The target is a bacterial GIY-YIG domain-containing protein: MDKSAIKKAYKHTKQPMGVYRIRNSQNDKVFIGFATDLPARFNRHKAELKFGSHRNSELQGIWNSFGESAFEFEILDVLDHEKNTQASPVEELHVLAEMWFQKLKKTGDSIVYLKNG

The starting antibody Fv, with its heavy (HC) and light (LC) chains each numbered sequentially, is: VH: EVQLQESGPSLVKPSQTLSLTCSVTGDSSTIELWSWIRKFPGNKLEYMGYIYLGRLTYYHPSLKSRISITRDTSKNQYYLQLNSVTTEDTATYYCASDLLEVWGAGTTVTVSS VL: DIVLTQSPATLSVTPGDSVSLSCRASQSVRKFLHWYQQKSHESPRLLIKYASRLDSGIPSRFSGSGSGTDFTLSINSVETEDFGMYFCQQDRTKQQTFGGGTKLEIK

All structures and outcomes here are computed by a prediction model that scores the interface, and none is measured experimentally.

## Mutant 1: HC Y50L

HC Y50L leaves predicted affinity about level, so the starting design remains the template. The tyrosine in CDR-H2 rests against target M99, which the shorter leucine hardly reaches. That packing may matter little here, or a new salt bridge from LC R30 to target E74 may help compensate.

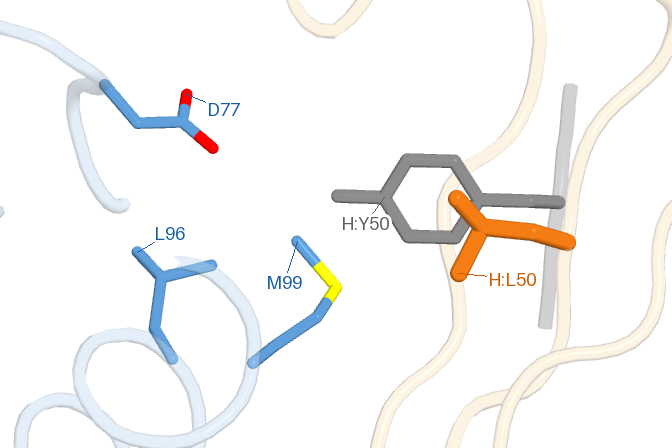
HC Y50L, with the old side chain in gray, the new one in orange and target D77, L96 and M99 in blue. Throughout, dashed lines are the polar contacts of just the one model drawn; some don't hold up in repeat predictions, and the text doesn't count them.

## Mutant 2: HC I31N

The predicted effect of HC I31N is neutral, and the replacement is not kept. Neither isoleucine nor asparagine at this CDR-H1 position makes lasting contact with the target, which probably explains why polarity matters so little.

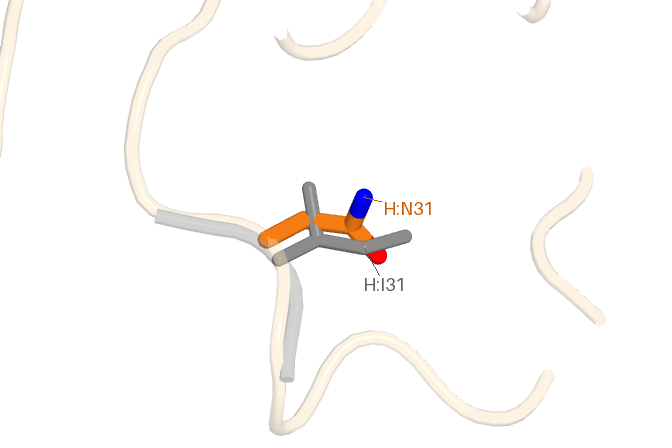
HC I31N, with no target residue near enough to show.

## Mutant 3: HC Y52N, L53Q, Y59S; LC K94R

Combining HC Y52N, L53Q and Y59S with LC K94R is predicted to weaken binding greatly, and the template stays. The model cannot place this mutant reliably, so its contacts are unknown. One suspect is the loss of the HC Y52 ring, which covers V95 and M99 on a target helix, a hydrophobic surface poorly suited to asparagine.

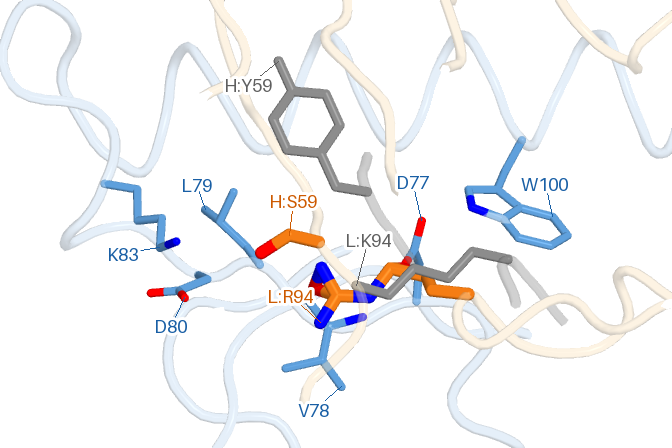
LC K94R and HC Y59S, shown with target D77, V78, D80 and W100.

## Mutant 4: HC Y52R, R55Q; LC Y50F, K94R

With HC Y52R and R55Q plus LC Y50F and K94R, the mutant is inferior by the score and is dropped. HC R52 still lies on target V95 and M99, LC F50 still meets target K106 and T107, and HC Q55 gives up only glancing contacts. LC R94 even adds a hydrogen bond to the backbone of target V78. However, the binder shifts and HC K64 loses its salt bridge to target D80. No single replacement can be blamed.

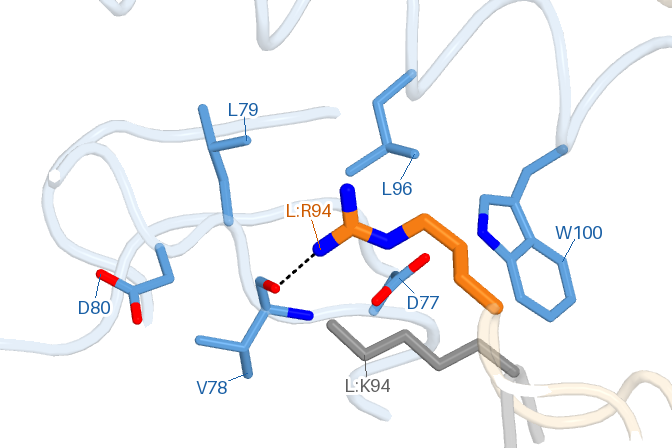
LC K94R among target D77, V78, D80 and L96.

## Mutant 5: HC Y52S, L99A; LC Y50F

HC Y52S and L99A with LC Y50F make predicted affinity fall steeply, leaving the template unchanged. No dependable binding arrangement emerges. Serine and alanine are much smaller than the residues they replace, so lost packing on target V95, M99 and K106 is a plausible cause.

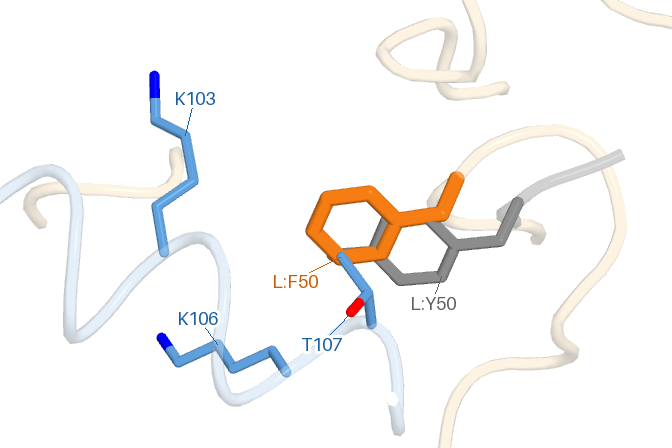
LC Y50F beside target K103, K106 and T107.

## Mutant 6: LC R30H, A51I, R53Q, K94R

Together, LC R30H, A51I, R53Q and K94R are predicted to stabilize the complex, and all four enter the template. In CDR-L1, histidine removes a positive charge from beside target R21 and R23 and hydrogen bonds to target E72. In CDR-L3, LC R94 keeps the salt bridge to target D77, adds another to D80, and hydrogen bonds with the backbone of strand residues L76 and V78.

LC I51 makes no stable contact, and LC Q53 loses hydrogen bonds to the backbone of target K106 and T107. That makes LC H30 and R94 the likelier contributors, although neither is tested alone.

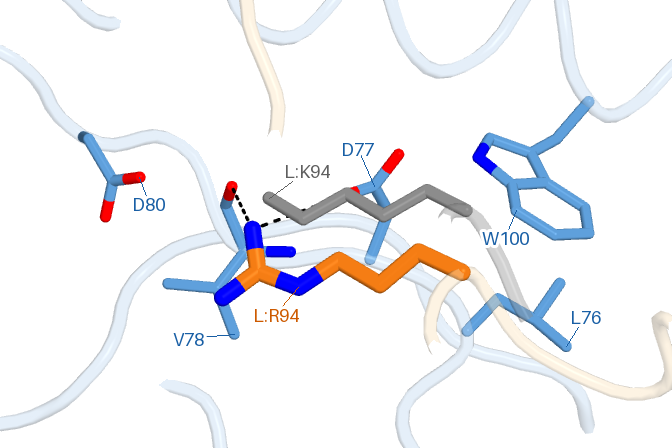
LC K94R alongside target L76, D77, V78 and D80.

## Mutant 7: LC R92Y

LC R92Y has a strongly negative predicted effect, so arginine stays. In the template, this CDR-L3 residue forms a salt bridge with target E74. Tyrosine hydrogen bonds to target R23 and E74 but carries no charge, and neighboring LC T93 loses its packing on target E74 and L76. The charge pair appears valuable despite the like charge of target R21 nearby.

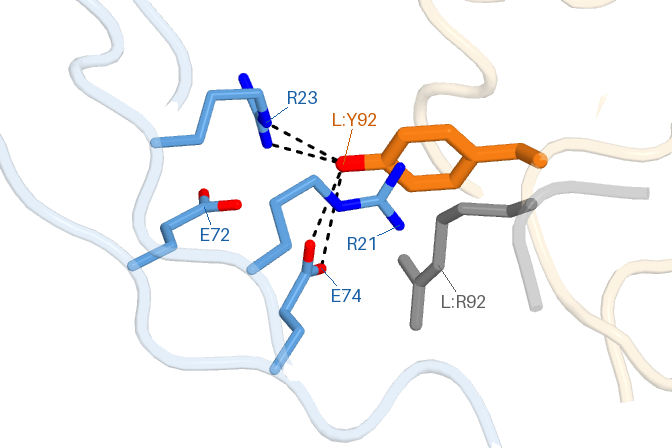
LC R92Y with target R21, R23, E72 and E74.

## Mutant 8: HC Y50W, Y52R; LC Q53E

The mutant carrying HC Y50W, HC Y52R and LC Q53E is far inferior by the score and is set aside. Tryptophan lies against target M99 but lacks the hydrogen bond that HC Y50 now makes to target D77. HC R52 loses target V95, and LC E53 finds no partner. The binder also moves, perhaps to accommodate the bulkier ring.

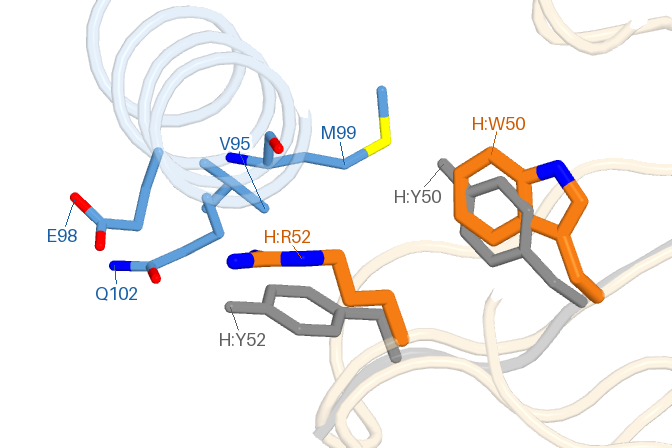
HC Y52R and Y50W near target V95, E98 and M99, with the old binder overlaid on the new pose.

## Mutant 9: HC L99P

Predicted affinity rises with HC L99P, which joins the template. Leucine in CDR-H3 leans on target K103 and K106, whereas proline has no sustained contact. Its neighbors take over, with HC D98 forming a salt bridge to target K103 and HC E101 another to target K106. Proline restricts the backbone and may shape the loop so that these carboxylates face the lysines.

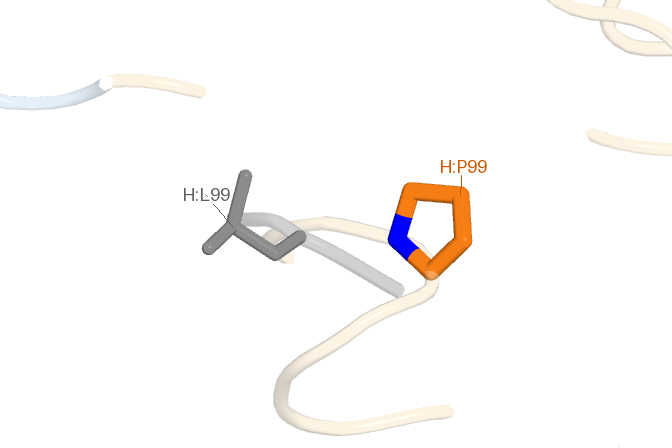
HC L99P, with the old binder overlaid on the new pose and no target residue close enough to draw.

## Mutant 10: LC Y50E

LC Y50E is predicted to destabilize the complex severely and is not adopted. The CDR-L2 tyrosine lies across target K106 and T107, while glutamate retains only the threonine contact. An acid near lysines looks attractive, but this one forms no salt bridge, and HC D98 loses its own to target K103. The site seems to prefer a broad ring against the lysine's hydrocarbon stem.

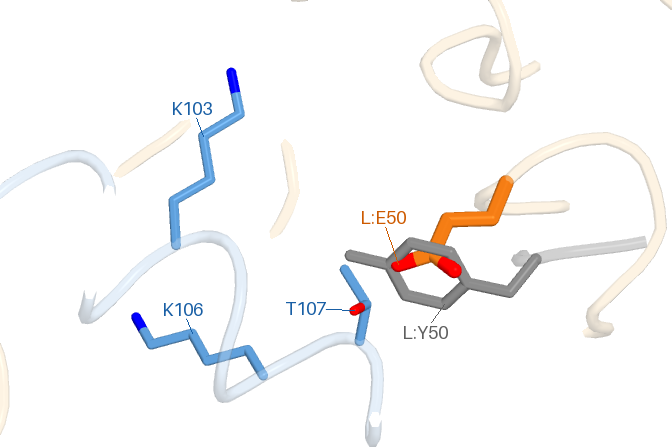
LC Y50E next to target K103, K106 and T107.

## Mutant 11: HC L56I; LC H30R, I51A

After HC L56I and the reversions LC H30R and I51A, predicted affinity falls sharply, so the template holds. LC R30 again puts positive charge beside target R21 and R23 and forfeits the hydrogen bond to E72, a likely cost. HC I56 trades target L96 for L79 and may also contribute, while LC A51 has no consistent contact.

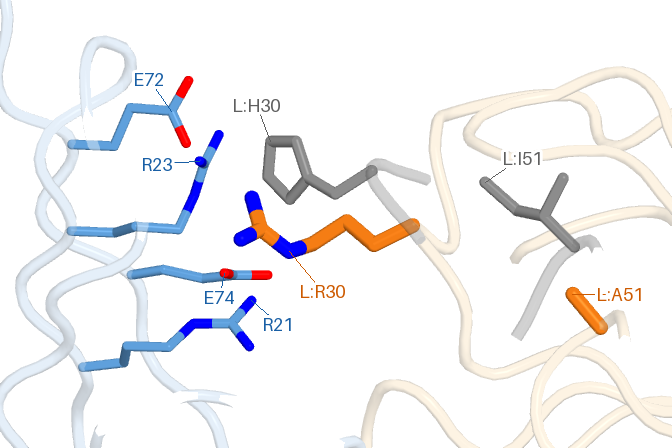
LC H30R and I51A, shown with target R21, R23, E72 and E74.

## Mutant 12: HC L53V; LC F32Y, Q53R

HC L53V with LC F32Y and Q53R is predicted to strengthen binding, and this mutant becomes the template. Valine settles against target V95, which leucine only grazes. LC Y32 gives up packing on target T107 but keeps L104 and gains a hydrogen bond to R21, presumably through its hydroxyl. LC R53 restores hydrogen bonds to the backbone of target K106 and T107, at a helix end where carbonyls tend to be exposed. Any of the three could contribute.

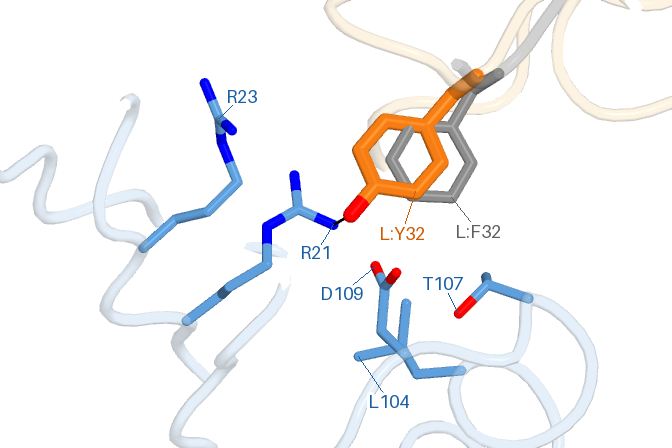
LC F32Y among target R21, L104 and T107.

## Mutant 13: HC Y52E; LC H30R, R53W, R92K

For HC Y52E with LC H30R, R53W and R92K, the predicted effect is heavily negative, and none is retained. The modelled complex is too uncertain to read contacts from. Judging by the template, glutamate would face hydrophobic target V95 and M99, and LC R30 would sit near target arginines. Tryptophan and lysine may also fail to reproduce the bonds of the arginines they replace.

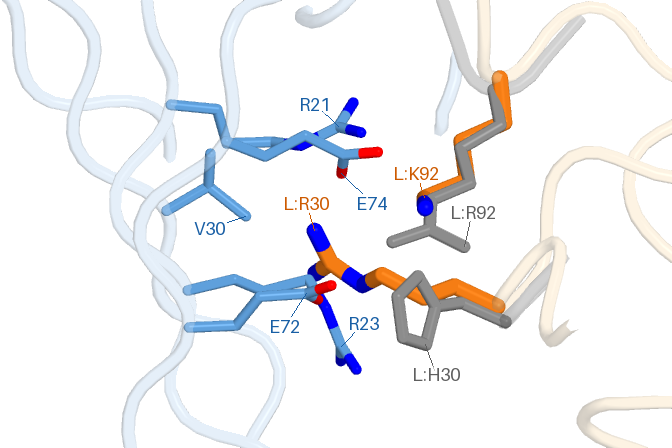
LC H30R and R92K superimposed on the earlier design's pose, with target R21, R23, E72 and E74.

## Mutant 14: HC R55K, L56I; LC Y32R, R92A

HC R55K and L56I plus LC Y32R and R92A give a mutant far inferior by the score, and the template stands. HC K55 loses the salt bridge to target E92, and HC I56 no longer packs there. LC A92 cannot pair with target E74, while LC R32 leaves target R21 and L104 to sit by the positive K103. Given mutant 7, removing LC R92 probably accounts for part of the decline.

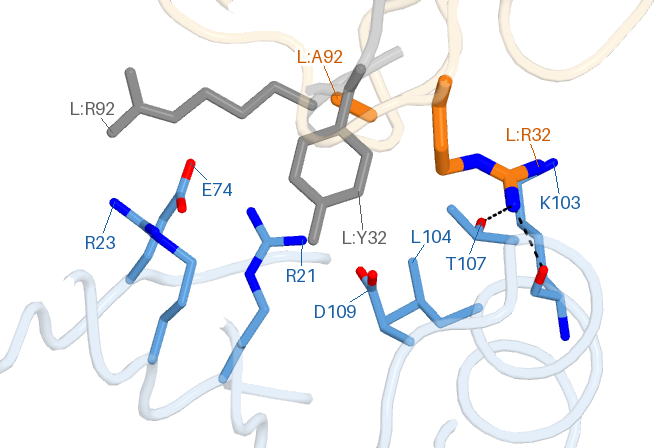
LC Y32R and R92A with target R21, E74, K103 and T107.

## Mutant 15: HC Y50N

HC Y50N is predicted to weaken binding, so tyrosine remains. The short asparagine keeps neither the hydrogen bond to target D77 nor the packing on M99. Leucine's neutral result in mutant 1 may reflect its hydrophobicity, or the fact that the starting design has no such hydrogen bond to lose.

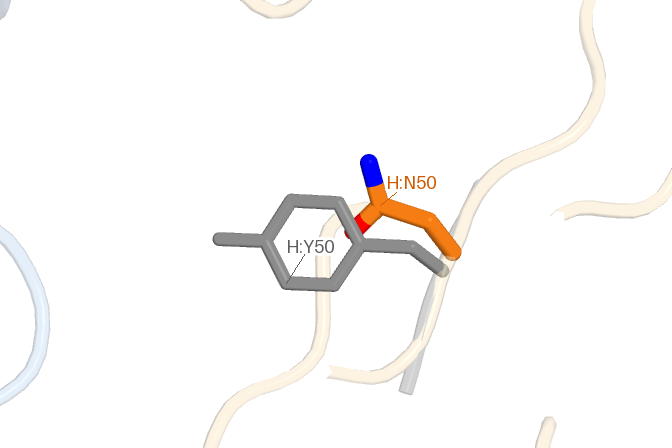
HC Y50N, with the old binder placed on the new pose and no target residue in drawing range.

## Mutant 16: HC Y52V; LC H30Y, Y32F, R94E

A large fall in predicted affinity follows HC Y52V with LC H30Y, Y32F and R94E, and all are discarded. LC E94 turns the salt bridge with target D77 into a meeting of like charges, probably a substantial penalty. HC V52 also loses target V95, while LC Y30 and F32 give up hydrogen bonds to target R21, R23 and E72.

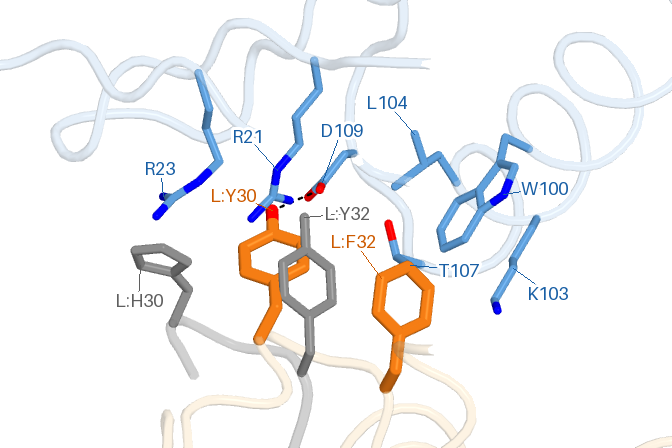
LC Y32F and H30Y near target R21, R23, L104 and D109.

## The final design and what the target wants

Mutant 12 is the best design, far superior to the start by the score and with a confidently predicted interface. It carries HC L53V and L99P and LC R30H, F32Y, A51I and K94R.

Its sequence is: VH: EVQLQESGPSLVKPSQTLSLTCSVTGDSSTIELWSWIRKFPGNKLEYMGYIYVGRLTYYHPSLKSRISITRDTSKNQYYLQLNSVTTEDTATYYCASDPLEVWGAGTTVTVSS VL: DIVLTQSPATLSVTPGDSVSLSCRASQSVHKYLHWYQQKSHESPRLLIKYISRLDSGIPSRFSGSGSGTDFTLSINSVETEDFGMYFCQQDRTRQQTFGGGTKLEIK

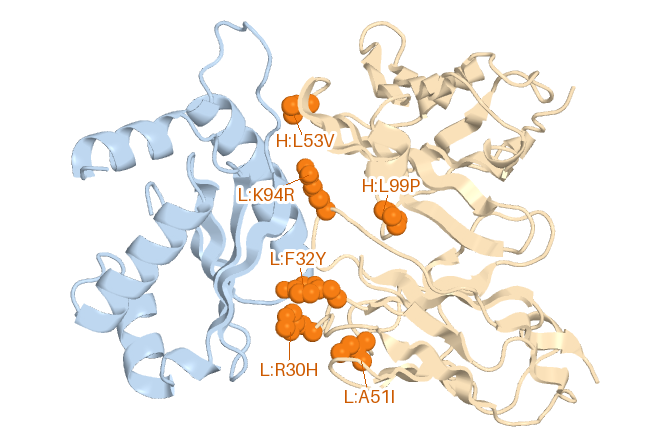
The final complex, with the target pale blue, the binder pale orange and side chains that differ from the start as orange spheres.

On the target's helical patch of V95, L96 and M99, the predictions favor aromatic and aliphatic cover from HC L33, Y50, Y52, V53 and L56. Around it they favor complementary charges: HC R55 for target E92, HC K64 for target D80, and HC D98, HC E101 and LC D91 for target K103 and K106, apparently helped by HC P99. The helix end at target K106 and T107 suits the ring of LC Y50 and the hydrogen bond donors of LC R53.

Along the target's strands, the preferred partners for E74 and D77 are the arginines LC R92 and R94. Beside target R21 and R23, the predictions favor neutral rings that can hydrogen bond, namely LC H30 and Y32.

The clearest things to avoid, each tested alone, are trading LC R92 for an uncharged ring, LC Y50 for an acid and HC Y50 for a small polar residue. Replacing HC Y52, restoring LC R30 and making LC position 94 acidic also look unfavorable, though that evidence comes only from combined replacements.